# Minibinder design against an EVE domain-containing protein

The target is an EVE domain-containing protein from a Nitrososphaeria archaeon.

Target sequence: MQLGEDVYWILVVKDHRTTTKQLIPAINILNNRVKYGFWSINSKNPYRRKISPRDLGIFLATGRDSRVFAGECTITSEPVPLDLAHKKLLEGYPSTLSDYYFTIDGKLWEKPKEAEKVAAQLSFIKNKQRWYAYFQGTLKPISQTDYEIIKNY

Starting binder: MDISERLVDLLAWFQELEDETQDKIDKNDIEELKKLEILLKTLKIVAENYIEYISAQPPDPEQEQLIIGAKARIEEVKEYIEEIEEIVNQ

In silico complex, binder last:
């Protein structure tokens, strides 16, 4: 374990349809993840081996009608295969193909932050008009500086 | 404009096409979904070609993150293509 080193993540959730074609808004999926303290990922995600307990996260909820940074978390486990309990939770609150999960201790902010306005200040976004292109997939590592920009916005 | 910038533009375009696909699914618009399927398949190949080109370049941490995100988006695009195929064929 590396003492004093933190890794910082953006955890991204999008609107998603259930198998019965019901569109579940990103913020509702995020509420479910925070309530039950977990995040799902694909086992082929190259970040799966880089997720560690004590890593810090910020949630981005993005959908057709709303795109906000909506909260924060501490990651509390390494990723492991989905069990039956978490598979059942995903049935009502789905995500893109997932077969692993890790645990989180998260909270939603009382005032979500408009992602476009925040993104204008982030160093890794070279094309500000296309800011949403830089948040593809469910996980993105960020610098401590950019983490603090989002958190303190 | 270099290939990394072209990939960023294409990823942004996928976001717009996702919104349009969701709208056409809601309306059960079979003919527009068939057109969207063809377009998504074509652009997926273009994105894969850009990823291959960038991956052949000397390692660059920012480009590596762009590639990881682009591959994740391509998996989402594959899901949309499969969903469209289920609707238009079944």
């Amino acid at each position: 374990m590396q003492l004093g080193e933190d890794v910082y993540w953006i955890l991204v959730v999008k609107d998603h349809r259930t198998t019965t074609k019901q569109l579940i808004p990103a913020i509702n999926i995020l509420n479910n993840r925070v309530k039950y303290g977990f995040w799902s990922i694909n086992s082929k995600n190259p970040y799966r081996r880089k997720i560690s307990p004590r890593d810090l996260g910020i949630f981005l909820a993005t959908g057709r009608d709303s795109r906000v940074f909506a909260g924060e978390c501490t990651i509390t486990s390494e990723p492991v295969p989905l069990d039956l309990a978490h598979k059942k939770l995903l049935e009502g609150y789905p995500s893109t193909l997932s077969d692993y999960y890790f645990t989180i201790d998260g909270k939603l902010w009382e005032k979500p932050k408009e992602a476009e306005k925040v993104a204008a200040q982030l160093s890794f976004i070279k094309n500000k008009q296309r800011w949403y292109a830089y948040f593809q997939g469910t996980l993105k590592p960020i610098s401590q500086t950019d983490y603090e920009i989002i958190k303190n916005y | 404009m270099d290939i990394s910038e072209r990939l960023v533009d294409l990823l942004a375009w996928f976001q717009e096409l996702e919104d349009e696909t969701q709208d056409k699914i809601d309306k059960n618009d079979i003919e527009e979904l068939k057109k969207l399927e063809i377009l998504l398949k074509t652009l997926k190949i273009v994105a894969e070609n850009y990823i291959e080109y960038i991956s052949a370049q000397p390692p660059d941490p920012e480009q590596e993150q762009l590639i990881i995100g682009a591959k994740a988006r391509i998996e989402e695009v594959k899901e949309y293509i499969e969903e469209i195929e289920e609707i238009v064929n079944q």

Nothing was measured in the lab: all structures and effects on binding are model predictions.

## 1. V8→Y

As for V8→Y, the binder ended up with far worse predicted binding than the starting design, which remained the reference. V8, in helix 1, had rested against the target's Y134. With tyrosine, the binder could not be placed reliably, perhaps because the ring needed more room than that spot offered.

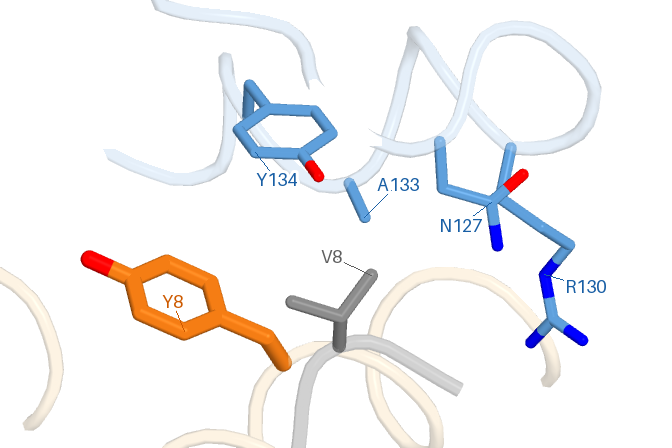
V8→Y near the target's R130, A133 and Y134, with the old side chain gray, the new one orange and target residues blue. Throughout, dashed lines are the polar contacts of just the one model drawn; the text goes by what most predictions agree on, which may be fewer bonds.

## 2. I68→L

With I68→L in place, predicted binding fell sharply, and the swap was dropped. Leucine touched the same target residues, P46 and Y47, as this helix 3 isoleucine had. Elsewhere, binder L11 lost target A133 and binder Q65 lost its hydrogen bond to target K140, while other contacts formed. Side-chain shape may have mattered, but the contacts hardly explained so large a fall.

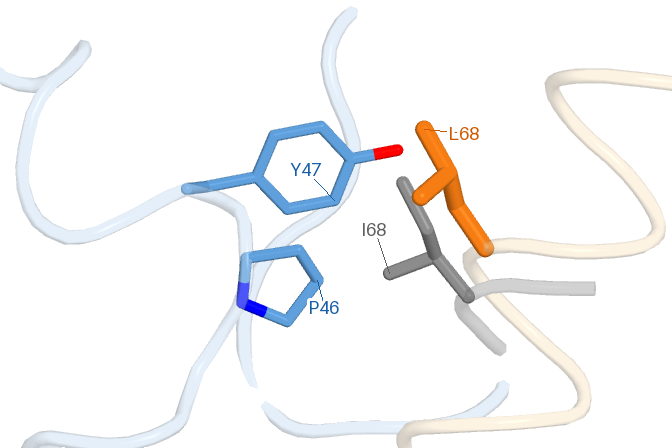
I68→L beside the target's P46 and Y47.

## 3. G69→T and E83→Q

Under G69→T and E83→Q, modelled affinity moved steeply downward, and neither swap was kept. In helix 3, G69 had grazed the target's Q136 and G137, and E83 its R17 and K21. The variant had no dependable placement. Crowding at 69 or the lost charge at 83 could have been responsible.

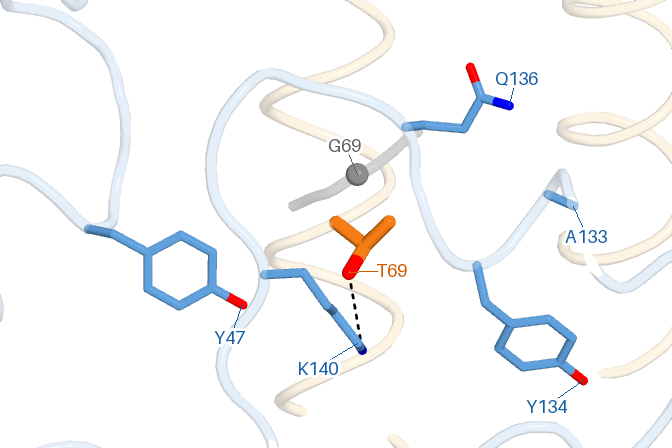
G69→T near the target's Y47, Q136 and K140.

## 4. E76→F

As for E76→F, the binder was predicted to bind far worse, so the reference stood. E76, in helix 3, had formed a salt bridge with target K14 and leaned on T96. Phenylalanine lay against target R17 instead, in a shifted pose that also broke the salt bridges from binder E18 to target K14 and binder D19 to target R67. The acid seemed to help hold the binder in position.

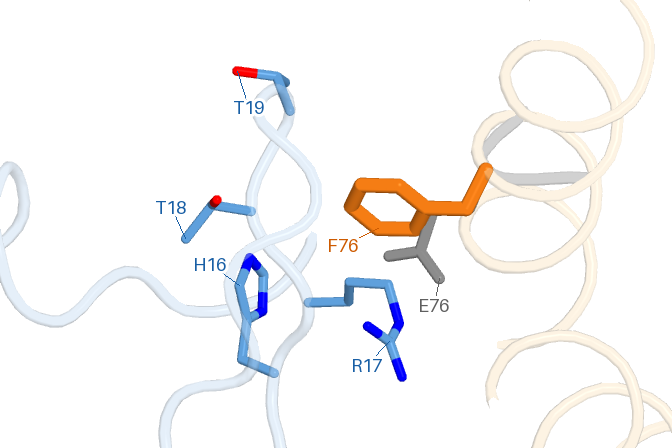
E76→F near the target's H16 and R17, with the old binder laid onto the new pose.

## 5. E18→Y

With E18→Y in place, predicted binding rose, and this design became the reference. The helix 1 glutamate had paired with target K14. Tyrosine lay against that lysine and hydrogen-bonded to the backbone of target D15, while binder Q22 gained contact with target L23. Surface contact plus a backbone hydrogen bond apparently outweighed the salt bridge.

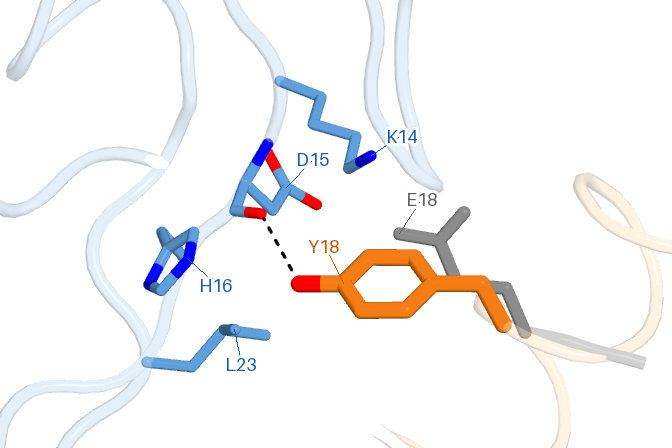
E18→Y beside the target's K14 and D15.

## 6. E76→L

Under E76→L, computed affinity dropped a long way, and the glutamate stayed. In this reference, E76 both paired with target K14 and hydrogen-bonded to T96. Leucine could do neither, and no trustworthy complex emerged. Since it was smaller than phenylalanine, the missing carboxylate looked a likelier cause than bulk.

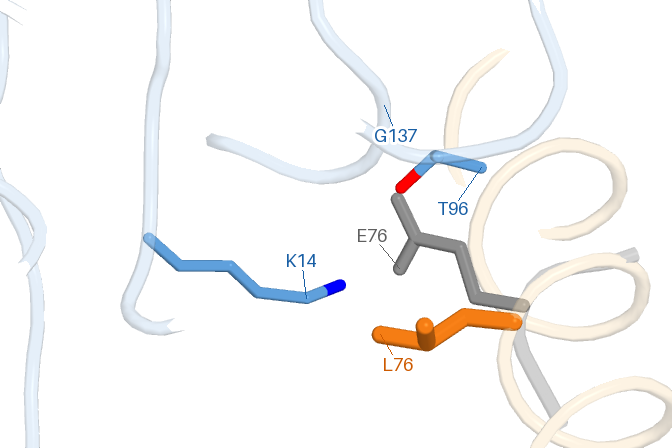
E76→L near the target's K14 and T96, with the variant laid onto the earlier pose.

## 7. A72→G and E76→A

As for A72→G with E76→A, expected binding ended up far worse, and both were discarded. A72, in helix 3, had only brushed target G137. The binder's position became uncertain. Removing the E76 links to target K14 and T96 fitted the earlier losses, though glycine could also have loosened the helix.

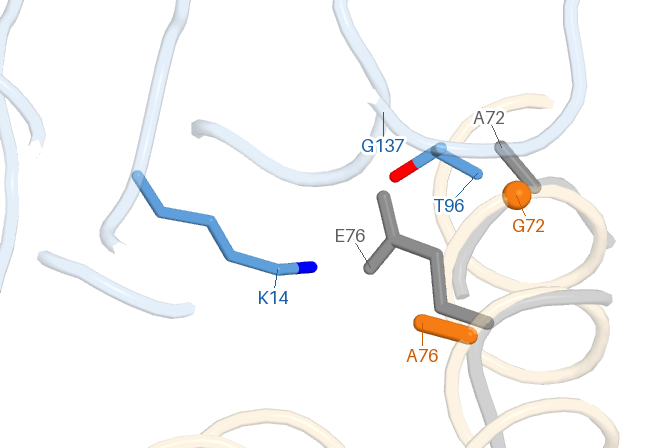
E76→A and A72→G near the target's K14, T96 and G137, with the variant laid onto the earlier pose.

## 8. E83→D

With E83→D in place, predicted binding stayed about level, and the reference was unchanged. E83 had by then formed a salt bridge with target R17. The shorter aspartate paired with target K21 instead, and binder E76 lost its hydrogen bond to target T96. One basic partner seemed about as good as the other.

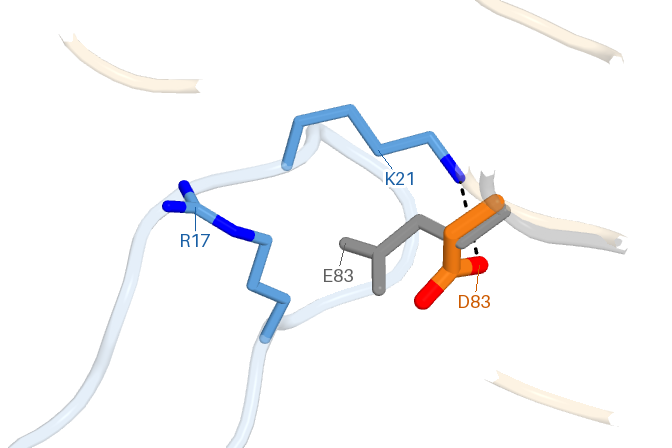
E83→D beside the target's R17 and K21.

## 9. Q15→D

Under Q15→D, modelled affinity moved upward, giving a new reference. The helix 1 glutamine had sat against target Y132. Aspartate kept that contact and added a salt bridge to target K14 and a hydrogen bond to Q136. A short acid appeared to suit this basic patch, even though binder E76 lost its hydrogen bond to target T96.

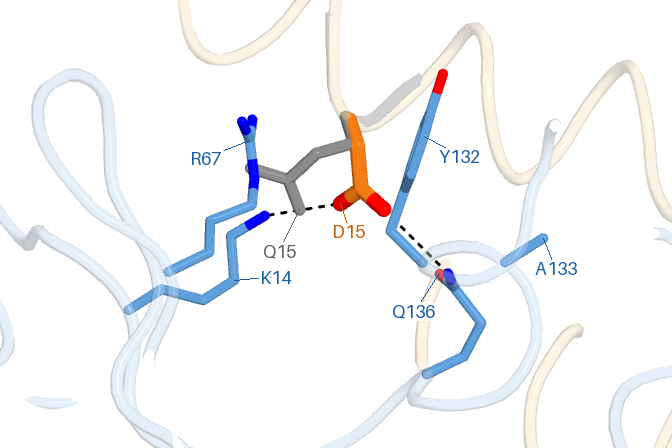
Q15→D among the target's K14, R67, Y132 and Q136.

## 10. L11→Q and I68→A

As for L11→Q with I68→A, the binder came out far worse in predicted binding, and neither was carried forward. L11, in helix 1, had covered the target's A133 and Q136, and I68 its P46 and Y47. No reliable arrangement was found. Alanine may have left the proline and tyrosine uncovered, but the swaps were not tested separately.

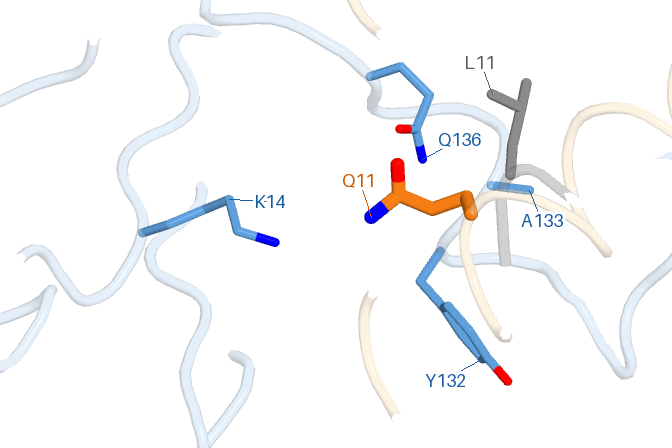
L11→Q near the target's A133 and Q136, with the variant laid onto the earlier pose.

## 11. L11→N and D19→F

With L11→N and D19→F in place, predicted binding rose, and both entered the reference. Asparagine kept leucine's contacts with target A133 and Q136. D19, also in helix 1, had touched target R64 and paired with R67. Phenylalanine spread across the target's D15, G63, R64 and R67, plausibly because aromatic rings sit well against arginines.

The charge pairs also rearranged: binder D15 switched from target K14 to R67, and binder D23 replaced D26 as the partner of target R64. Neither swap could be credited alone.

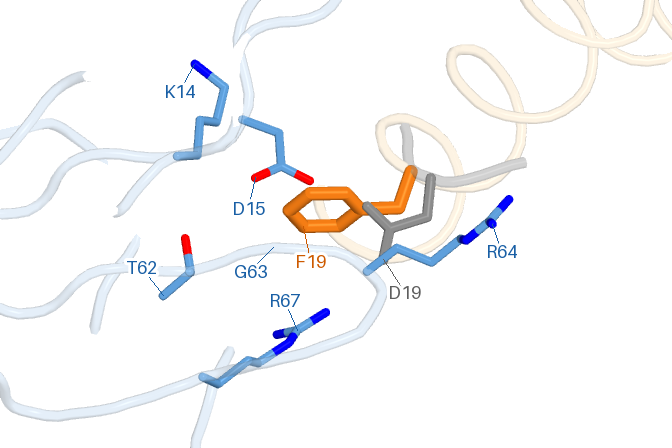
D19→F among the target's D15, G63, R64 and R67.

## 12. Y18→E

Under the reversal Y18→E, computed affinity moved downward, so tyrosine was retained. Glutamate restored the salt bridge to target K14 but gave up the ring's contact and the hydrogen bond to the backbone of target D15. Binder F19 also lost touch with that aspartate, and binder Q22 lost a hydrogen bond to target R17. The preference seen in step 5 held in this new setting.

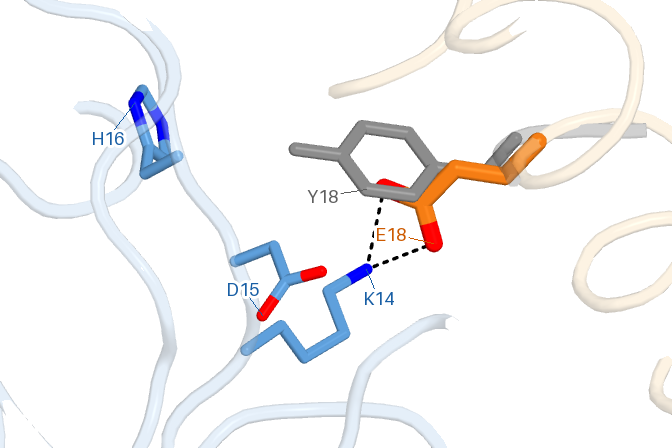
Y18→E beside the target's K14 and D15.

## 13. Q22→M and E79→V

As for Q22→M with E79→V, the binder was expected to bind far worse, and the reference stood. Q22, in helix 1, had hydrogen-bonded to target R17 and touched L23; E79, in helix 3, had rested on target L97. The model could not settle on a placement. Methionine's lack of an amide or valine's poor fit to helices might have contributed.

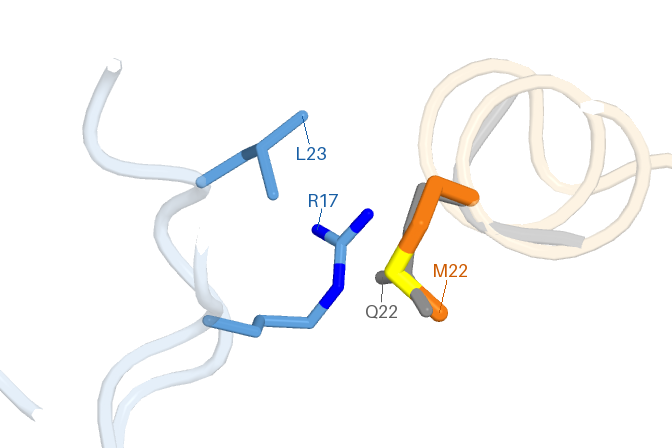
Q22→M near the target's R17 and L23, with the variant laid onto the earlier pose.

## 14. E76→R and E83→D

With E76→R and E83→D in place, predicted binding fell heavily, and both were rejected. E76 had engaged the target's K14 and T96, and E83 its R17 and K21. The variant's docking was unreliable. Because E83→D alone had changed little in an earlier reference, the likelier cause was a positive charge facing target K14.

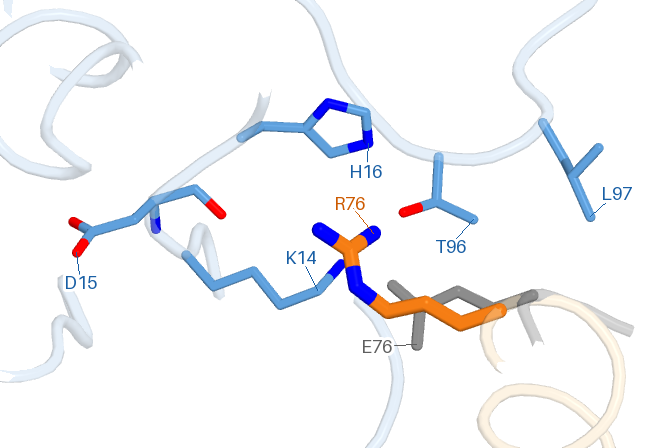
E76→R near the target's K14 and T96, with the variant laid onto the earlier pose.

## 15. E75→M

Under E75→M, modelled affinity hardly moved, and the swap was not adopted. The helix 3 glutamate had only skimmed target L97. Methionine reached both K44 and L97 on the target, while binder E83 lost its salt bridge to target K21. The gain and loss may have cancelled.

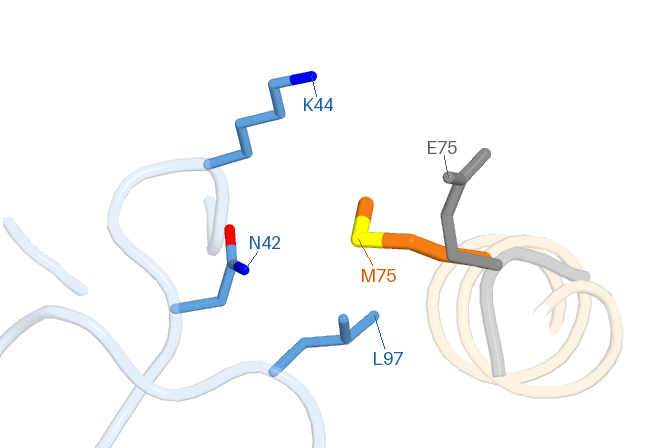
E75→M beside the target's K44 and L97.

## 16. D26→Y

As for D26→Y, the binder ended up with worse predicted binding, and aspartate stayed. D26, in helix 1, had formed a salt bridge with target R17. Tyrosine lay against the target's K21, Q22 and L23 instead. Contacts around R17 reshuffled, and binder E16 and F19 came away from target Y132 and R67, respectively. Here the charge pair seemed worth more than the ring's added surface.

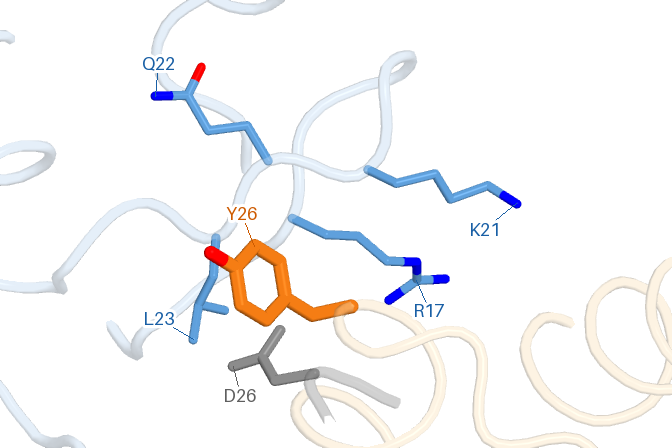
D26→Y near the target's R17, K21, Q22 and L23.

## What the predictions favor

The best design was the reference from step 11, carrying L11→N, Q15→D, E18→Y and D19→F. It was predicted to bind far better than the start, with a confidently modelled interface.

Final binder: MDISERLVDLNAWFDELYFETQDKIDKNDIEELKKLEILLKTLKIVAENYIEYISAQPPDPEQEQLIIGAKARIEEVKEYIEEIEEIVNQ

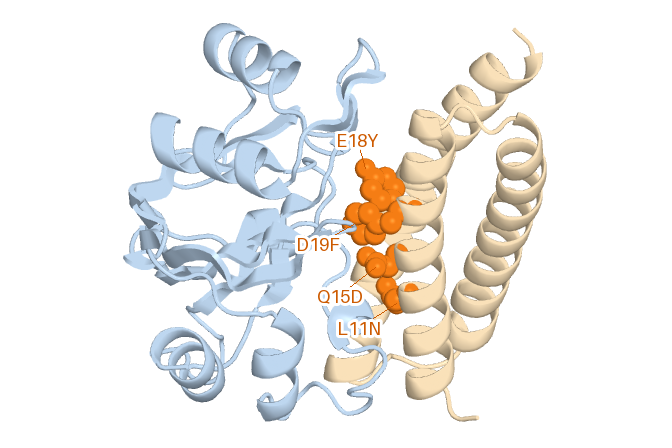
The final complex, with the target pale blue, the binder pale orange and side chains that differ from the start as orange spheres.

Against this basic surface, the predictions favored a mix of acids and aromatic rings, and every retained swap lay in helix 1. The preferred residues there were a short acid at 15, near target R67 and Q136; tyrosine at 18, against target K14 and the D15 backbone; and aspartate at 26, facing target R17. Phenylalanine at 19, over target R64 and R67, was favored together with asparagine at 11. Binder Q22 also held target R17, though it was never changed alone.

In helix 3, the predictions favored glutamate at 76, facing target K14 and T96, and isoleucine at 68, against target P46 and Y47. Position 83 accepted either acid, and 75 tolerated methionine.

The changes to avoid were removing the acid at 76, putting tyrosine at 8 or 26, and replacing I68, even with leucine. Swaps at 22, 69, 72 and 79 fared badly only in pairs, so their individual effects remained unknown.